Designing a nanobody against aminopeptidase YpdF

The target is aminopeptidase YpdF from Gammaproteobacteria, possibly just one domain of it: MTLLASLRDWLTEQQLDAMVLSSRQNKQPHLGISTGSGYVVISHESAHILLDSRYYADVEARTQGYQLHLLDATGDAANLLI

The starting nanobody, numbered sequentially like the target: QVQLVESGGGLVQAGDSLRLSCAASGRTNNIFSMGWFRQAPGKERERVASILLFGGSTDYADSVKGRFTISRDNAKRTLYLQMNTLKPEDTAVYYCAAQSLSGRRYWGQGTQVTVSS

Predicted starting complex, target first:
């Protein structure tokens, strides 16, 4: 069972639509690096990495199966709501 | 700090369509996910559909795939659920929910949908 499959089983058990991972420990298996910034967001059918520009290219080159999103200077990932 | 208000519920017949709306207000700048849940009398609340506000990825419960469509209008800060080919089993109170990057979750008061045969 993959890490994502296990997390998605947990989402189902908890009746949640998505989870956010923000700690270094919880993010490291997904990013391949340890960083205090950024987020990993897992939903039932997608997986996302939100990082500022410092680590974005390196993590993009080493990860598969995730959509990457660049955090801007305000900390927003795209237009969250206007 | 976030308020969600659902509307658009009502009584319809099987096979009809209905569109639910959820107006979001307040401090919404770190909301990353919104979705719809429903609860029928005597049943546990269940997930219906969700959308990630970055990138627009959607997800649906198997029971509604192909019949329901979640969408949003950023200019109006409004989430929609288009419900087509309604069945009596879809009868429930429908709740709008939002989740922030801090992990906090917000719920609306709900809107009743009743589907008669």
């Amino acid at each position: 069972m993959t890490l994502l499959a296990s997390l998605r089983d947990w989402l189902t058990e908890q009746q949640l639509d998505a989870m956010v991972l923000s700690s270094r420990q919880n993010k490291q298996p997904h990013l391949g690096i340890s960083t205090g910034s950024g987020y990993v967001v897992i939903s039932h059918e997608s997986a996302h990495i939100l990082l500022d520009s410092r680590y974005y290219a390196d993590v993009e080159a080493r990860t598969q199966g995730y959509q990457l999103h660049l955090l801007d200077a305000t900390g927003d990932a795209a237009n969250l709501l206007i | 700090q976030v308020q969600l208000v659902e509307s658009g519920g009502g009584l319809v017949q099987a096979g009809d369509s209905l569109r639910l709306s959820c107006a979001a207000s307040g401090r919404t700048n770190n909301i990353f996910s919104m979705g719809w849940f429903r609860q029928a009398p005597g049943k546990e609340r269940e997930r219906v559909a969700s959308i990630l506000l970055f990138g627009g990825s959607t997800d649906y419960a198997d029971s509604v795939k192909g019949r329901f469509t979640i969408s949003r209008d950023n200019a109006k800060r409004t989430l929609y659920l288009q419900m087509n080919t309604l069945k009596p089993e879809d009868t429930a109170v429908y709740y709008c929910a939002a989740q922030s990057l801090s992990g906090r979750r917000y719920w609306g008061q709900g809107t009743q949908v009743t589907v008669s045969s």

All structures and binding outcomes here were predicted by computer, and none was measured.

The first mutant, F54->Y, was predicted to weaken binding. In the starting design, F54 of the binder's CDR2 lay against target residues V41, H48, L50, H69 and L80. With tyrosine there, the nanobody could not be placed reliably. This largely hydrophobic patch may have had no room or hydrogen-bonding partner for an added hydroxyl. The starting design remained the incumbent, the best so far and the base for the next swap.

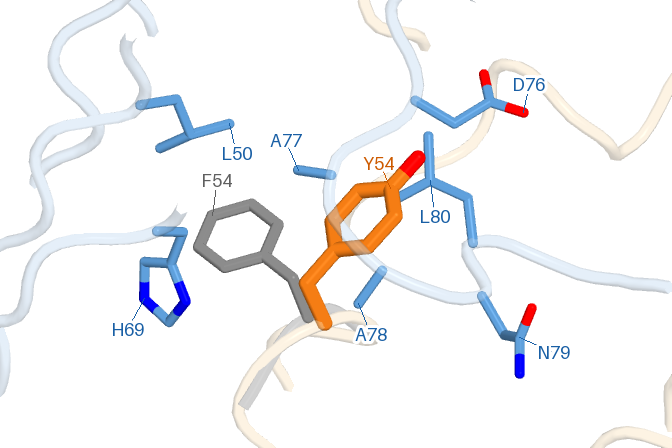
F54->Y overlaid on the earlier pose near target L50, H69 and L80, with the old side chain gray, the new one orange and target residues blue. In every panel, a dashed line is a polar contact in that particular model; only those that persist from model to model count as bonds in the text.

S50->D also lowered predicted binding. The binder's S50, in CDR2, had rested against target D17, and the mutant had no dependable pose. Putting one carboxylate beside another probably caused repulsion.

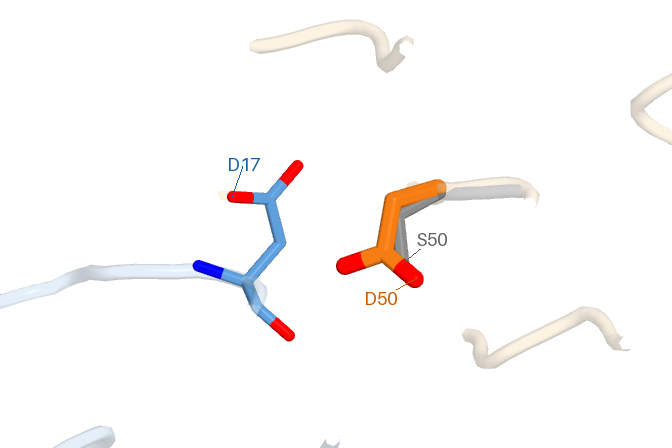
S50->D overlaid on the earlier pose beside target D17.

With L52->M, binding was again predicted to weaken. This CDR2 leucine had leaned on H48 in a target strand, and its replacement left the binding arrangement uncertain. Methionine is similarly hydrophobic but longer and more flexible, so the shape of the side chain may have mattered.

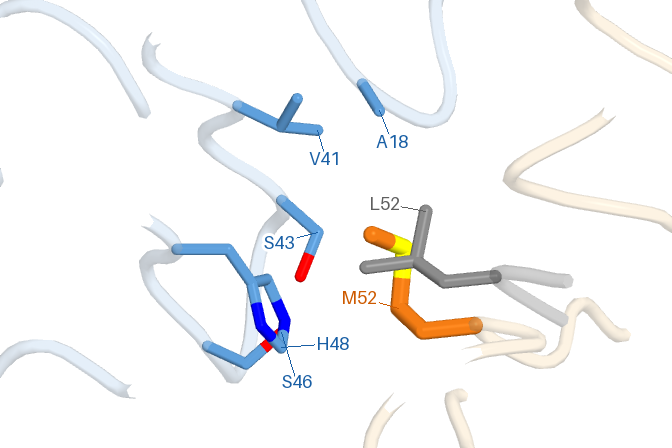
L52->M with target V41, S43, S46 and H48.

The triple swap S33->D/S57->R/T58->N left predicted binding about the same. In CDR1, S33 gave up its hydrogen bond to target D17 and became a like charge next to it. In CDR2, S57 had only grazed the target, whereas R57 formed a salt bridge with target E45, and N58 made no lasting contact. Elsewhere, binder T28 gained contact with target I82, while binder F37 and R47 let go of target D17 and H44, respectively. Gains and losses may have cancelled, and the incumbent stayed.

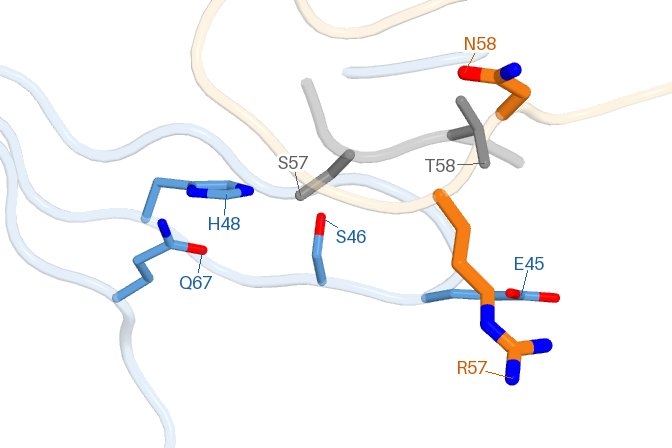
S57->R/T58->N with target E45, S46, H48 and Q67.

S33->A was expected to bind more weakly. Alanine lacks the hydroxyl that serine offered to target D17, and no trustworthy pose emerged. Since aspartate had been tolerated here alongside other swaps, the position may have needed a small polar group more than that exact hydrogen bond.

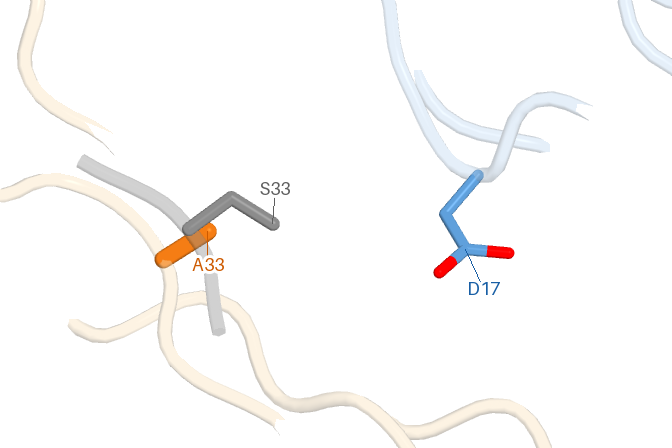
S33->A beside target D17.

Predicted binding fell with L53->F/F54->Y/T58->R. Of these CDR2 residues, L53 had touched target L81, F54 had occupied the hydrophobic patch, and T58 had just brushed target E45. The mutant could not be positioned with confidence. The tyrosine had been unfavorable alone and could account for the result, leaving the other swaps unjudged.

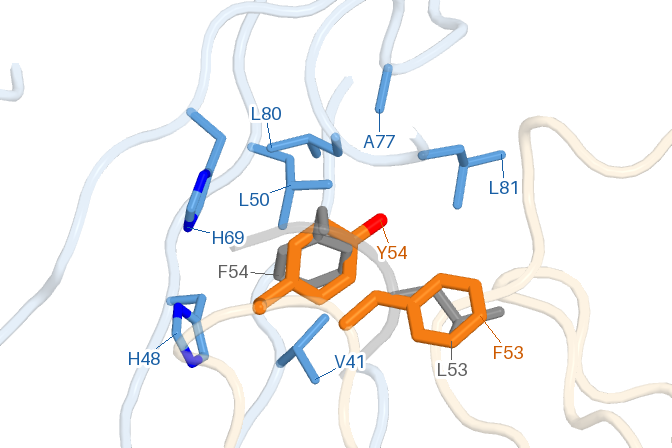
L53->F and F54->Y with target V41, H48, L50, H69, L80 and L81.

F32->L/L52->A/F54->W was likewise predicted to weaken binding. In the incumbent, F32 of CDR1 covered target A18, V20 and V41, while L52 and F54 met the target around H48. The swaps shrank the first two side chains and enlarged the third, and no convincing pose remained. Both gaps and crowding were plausible, but no single swap could be blamed.

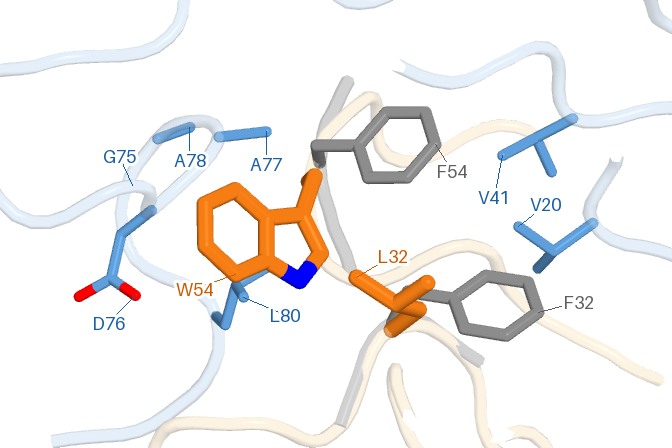
F32->L and F54->W overlaid on the earlier pose near target V20, V41 and L80.

The single swap R105->S reduced predicted affinity. R105, in the binder's CDR3, had formed a salt bridge with target D17. Serine has neither the charge nor the reach to do that, which probably explains why the pose became unreliable.

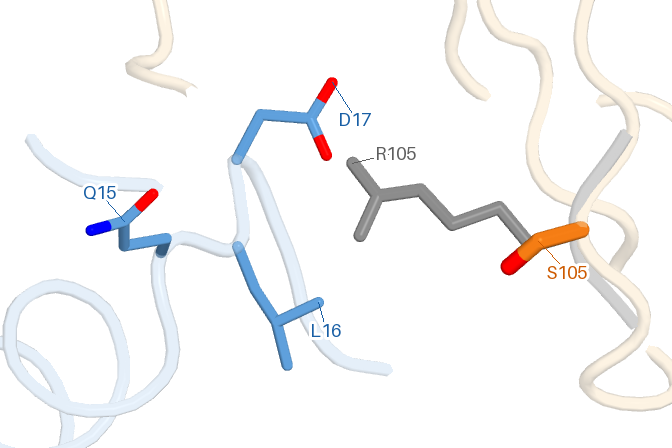
R105->S overlaid on the earlier pose near target Q15, L16 and D17.

For L52->F/S57->T/R105->Q, the prediction was again weaker binding, with no settled pose. The mutant put a bulkier ring where L52 had met target H48, branched the lightly engaged S57, and neutralized the partner of target D17. Losing that charge fitted the serine result, although either CDR2 swap could have contributed.

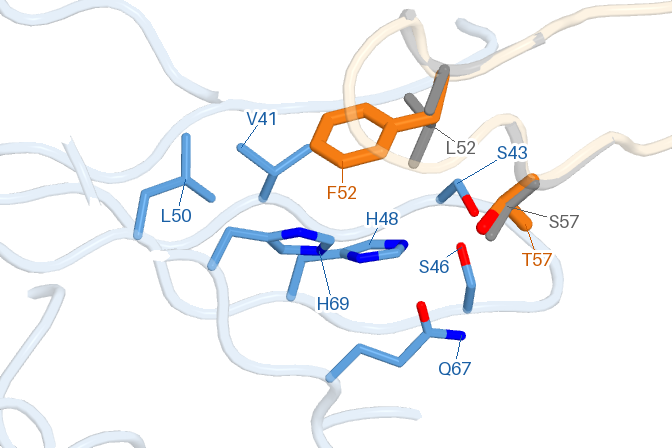
L52->F and S57->T overlaid on the earlier pose near target V41, S46, H48 and Q67.

T28->S/G55->K/R105->D was also computed to weaken binding. T28 in CDR1 had rested on target L81, and G55 in CDR2 had skimmed target H69. The mutant's placement was uncertain. Reversing the charge that faced target D17 was a likely cause, though the long lysine and the trimmed threonine were never tested separately.

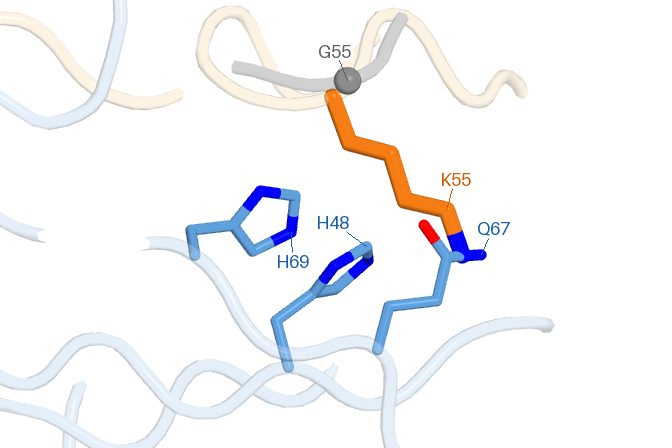
G55->K overlaid on the earlier pose near target H48, Q67 and H69.

D59->N made little difference to predicted binding. This CDR2 aspartate had sat against target H44 and E45, close to the glutamate's like charge. With the neutral amide, the pose shifted and N59 met target D17 instead. Binder R47 traded its packing against D17 for a salt bridge, S50 gained a hydrogen bond to D17, and N29 reached target D76. Meanwhile, binder F32 lost target A18 and F37 lost D17. The rearrangement looked like an even exchange, and the starting design was kept.

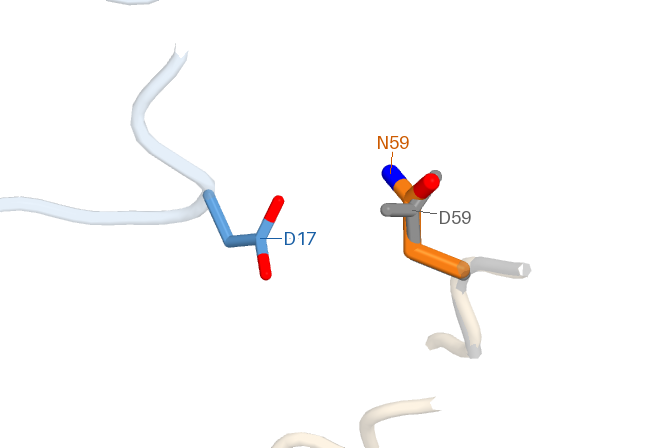
D59->N beside target D17, with the old binder overlaid on the new pose.

N30->G/G55->A/S100->A was predicted to strengthen binding greatly. Position 30 in CDR1 had no stable target contact before or after. A55 lightly touched target H48 as well as H69, and A100 in CDR3 grazed target V20 just as the serine had. These small contact changes did not explain the gain. The loops may have adopted their binding shape more readily, but the credit belonged to the set as a whole. This mutant became the incumbent.

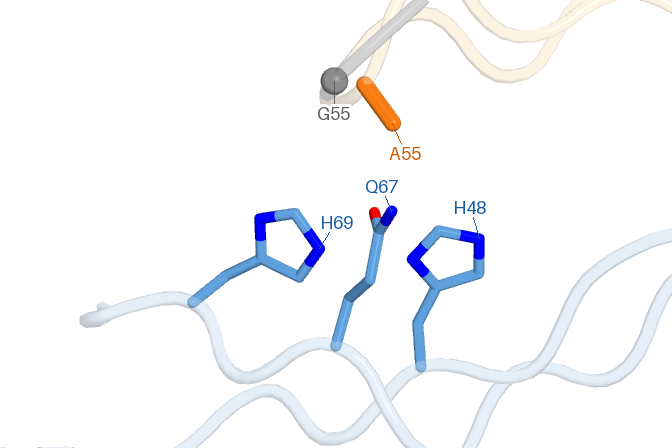
G55->A with target H48, Q67 and H69.

On that background, S33->F sharply weakened predicted binding. The serine's hydrogen bond to target D17 was replaced by a large nonpolar ring, and no credible pose was found. Phenylalanine probably crowded the aspartate while offering it no polar partner, consistent with a preference for small polar residues here.

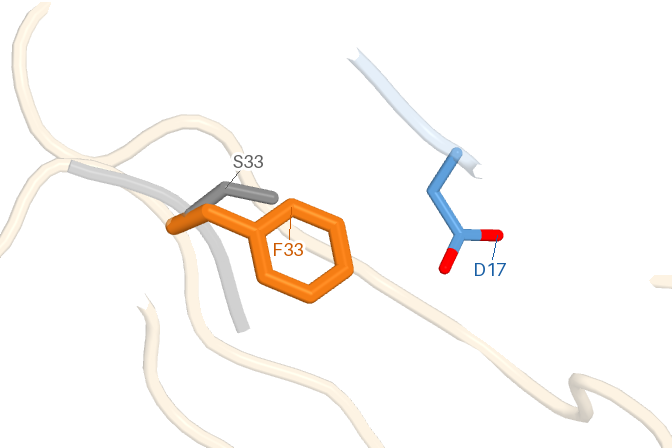
S33->F beside target D17.

Binding was predicted to weaken with D59->H. The histidine removed the like charge near target E45 and hydrogen-bonded to it, but no longer packed against target H44. Binder R47 gained a salt bridge to target D17 while losing a backbone hydrogen bond with target Q15. Binder F37 and L52 also lost contact with target D17 and V41, respectively. The larger ring may have fixed a local charge problem at the expense of the surrounding fit.

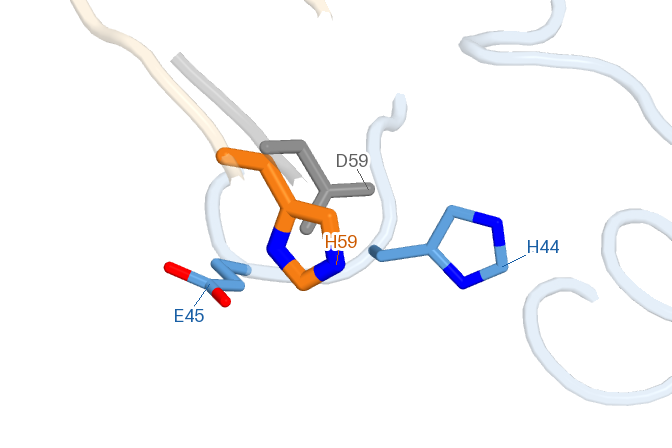
D59->H with target H44 and E45.

F54->V caused a large drop in predicted binding and left the pose unresolved. Valine is hydrophobic, but was probably too short to span the target surface from V41 and H48 to H69 and L80. Together with the tyrosine result, this suggested that the patch suited phenylalanine's particular size and nonpolar edge.

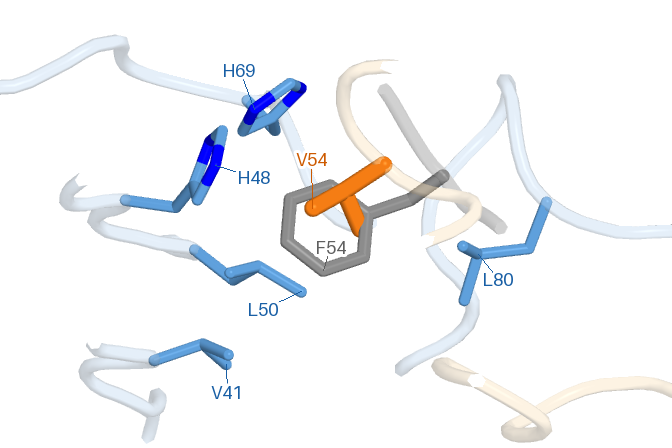
F54->V with target V41, H48, L50, H69 and L80.

F32->Y was predicted to strengthen binding. The CDR1 ring lay against target V20 and V41 both before and after, so its own contacts did not explain the improvement. Tyrosine preserved the aromatic packing, and its hydroxyl was evidently easier to accommodate here than at position 54. The swap was carried forward, making this mutant the incumbent.

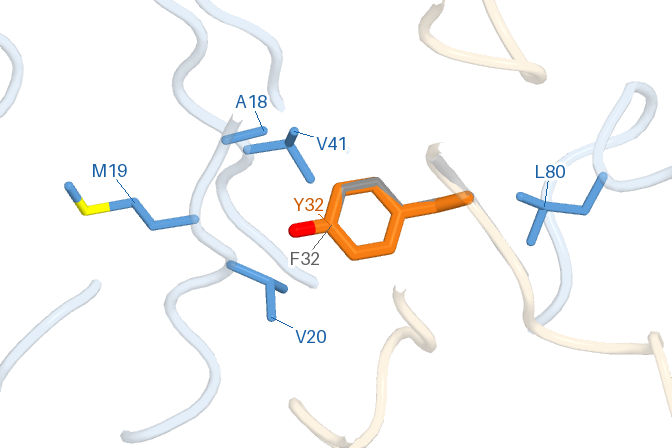
F32->Y with target A18, M19, V20, V41 and L80.

With D59->S, predicted binding became much weaker. In the new incumbent, D59 hydrogen-bonded to target S43 and to the backbone of E45, despite the nearby like charge. Serine kept only the packing against E45, and the lost hydrogen bonds probably outweighed any relief from repulsion. Asparagine, the closest match in size, had been the only tolerated replacement, though on an earlier background and in a shifted pose.

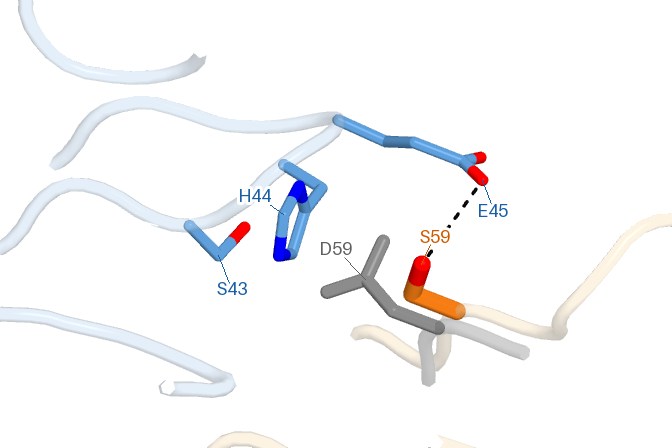
D59->S with target S43, H44 and E45.

L52->Y/L53->I/G103->V was predicted to weaken binding severely. The incumbent's L52 nestled against target V41 and H48, while L53 only brushed target N79, L81 and I82, and G103 in CDR3 grazed target V20. No reliable pose survived. A bulky ring at 52 may have disturbed the fit, as could a branched side chain in place of the flexible glycine, but the effects could not be separated.

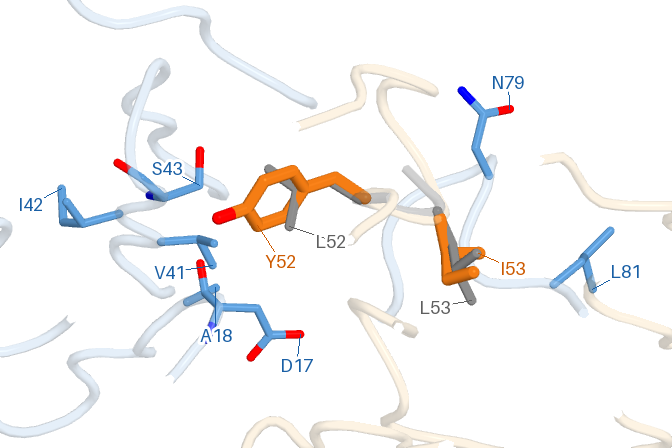
L52->Y/L53->I overlaid on the earlier pose near target V41, S43, N79 and L81.

The best design overall carried N30->G/F32->Y/G55->A/S100->A. It was predicted to bind far more strongly than the starting nanobody, with moderate confidence in the modelled interface.

Its sequence: QVQLVESGGGLVQAGDSLRLSCAASGRTNGIYSMGWFRQAPGKERERVASILLFAGSTDYADSVKGRFTISRDNAKRTLYLQMNTLKPEDTAVYYCAAQALSGRRYWGQGTQVTVSS

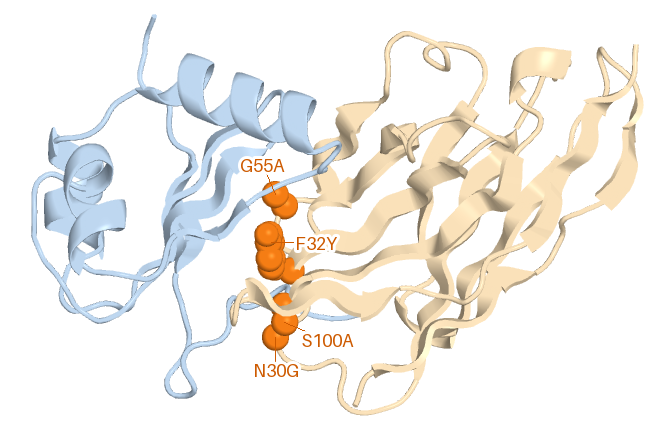
The whole final complex, with the target pale blue, the binder pale orange and the side chains that differ from the start as orange spheres.

The predictions favored a binder that covered the target's hydrophobic surface with closely fitting side chains. That meant phenylalanine at 54 against target V41, H48, L50, H69 and L80, leucine at 52 against V41 and H48, and tyrosine at 32 over V20 and V41. Binder L101 added packing against target Y39 and L80, and framework residues A24, M34 and R77 gathered around target I82. Glycine at 30 with alanines at 55 and 100 was favored as a set.

On the polar side, the predictions favored surrounding target D17 with a positive arginine at 105 and serines at 33 and 50, supported by framework F37 and R47. Near target S43 and E45, they favored keeping aspartate at 59 for its hydrogen bonds, with binder K65 providing a salt bridge to E45. They argued against removing the charge at 105, adding an acid at 50, putting a nonpolar residue at 33, using serine or histidine at 59, or reshaping the side chains at 52 and 54.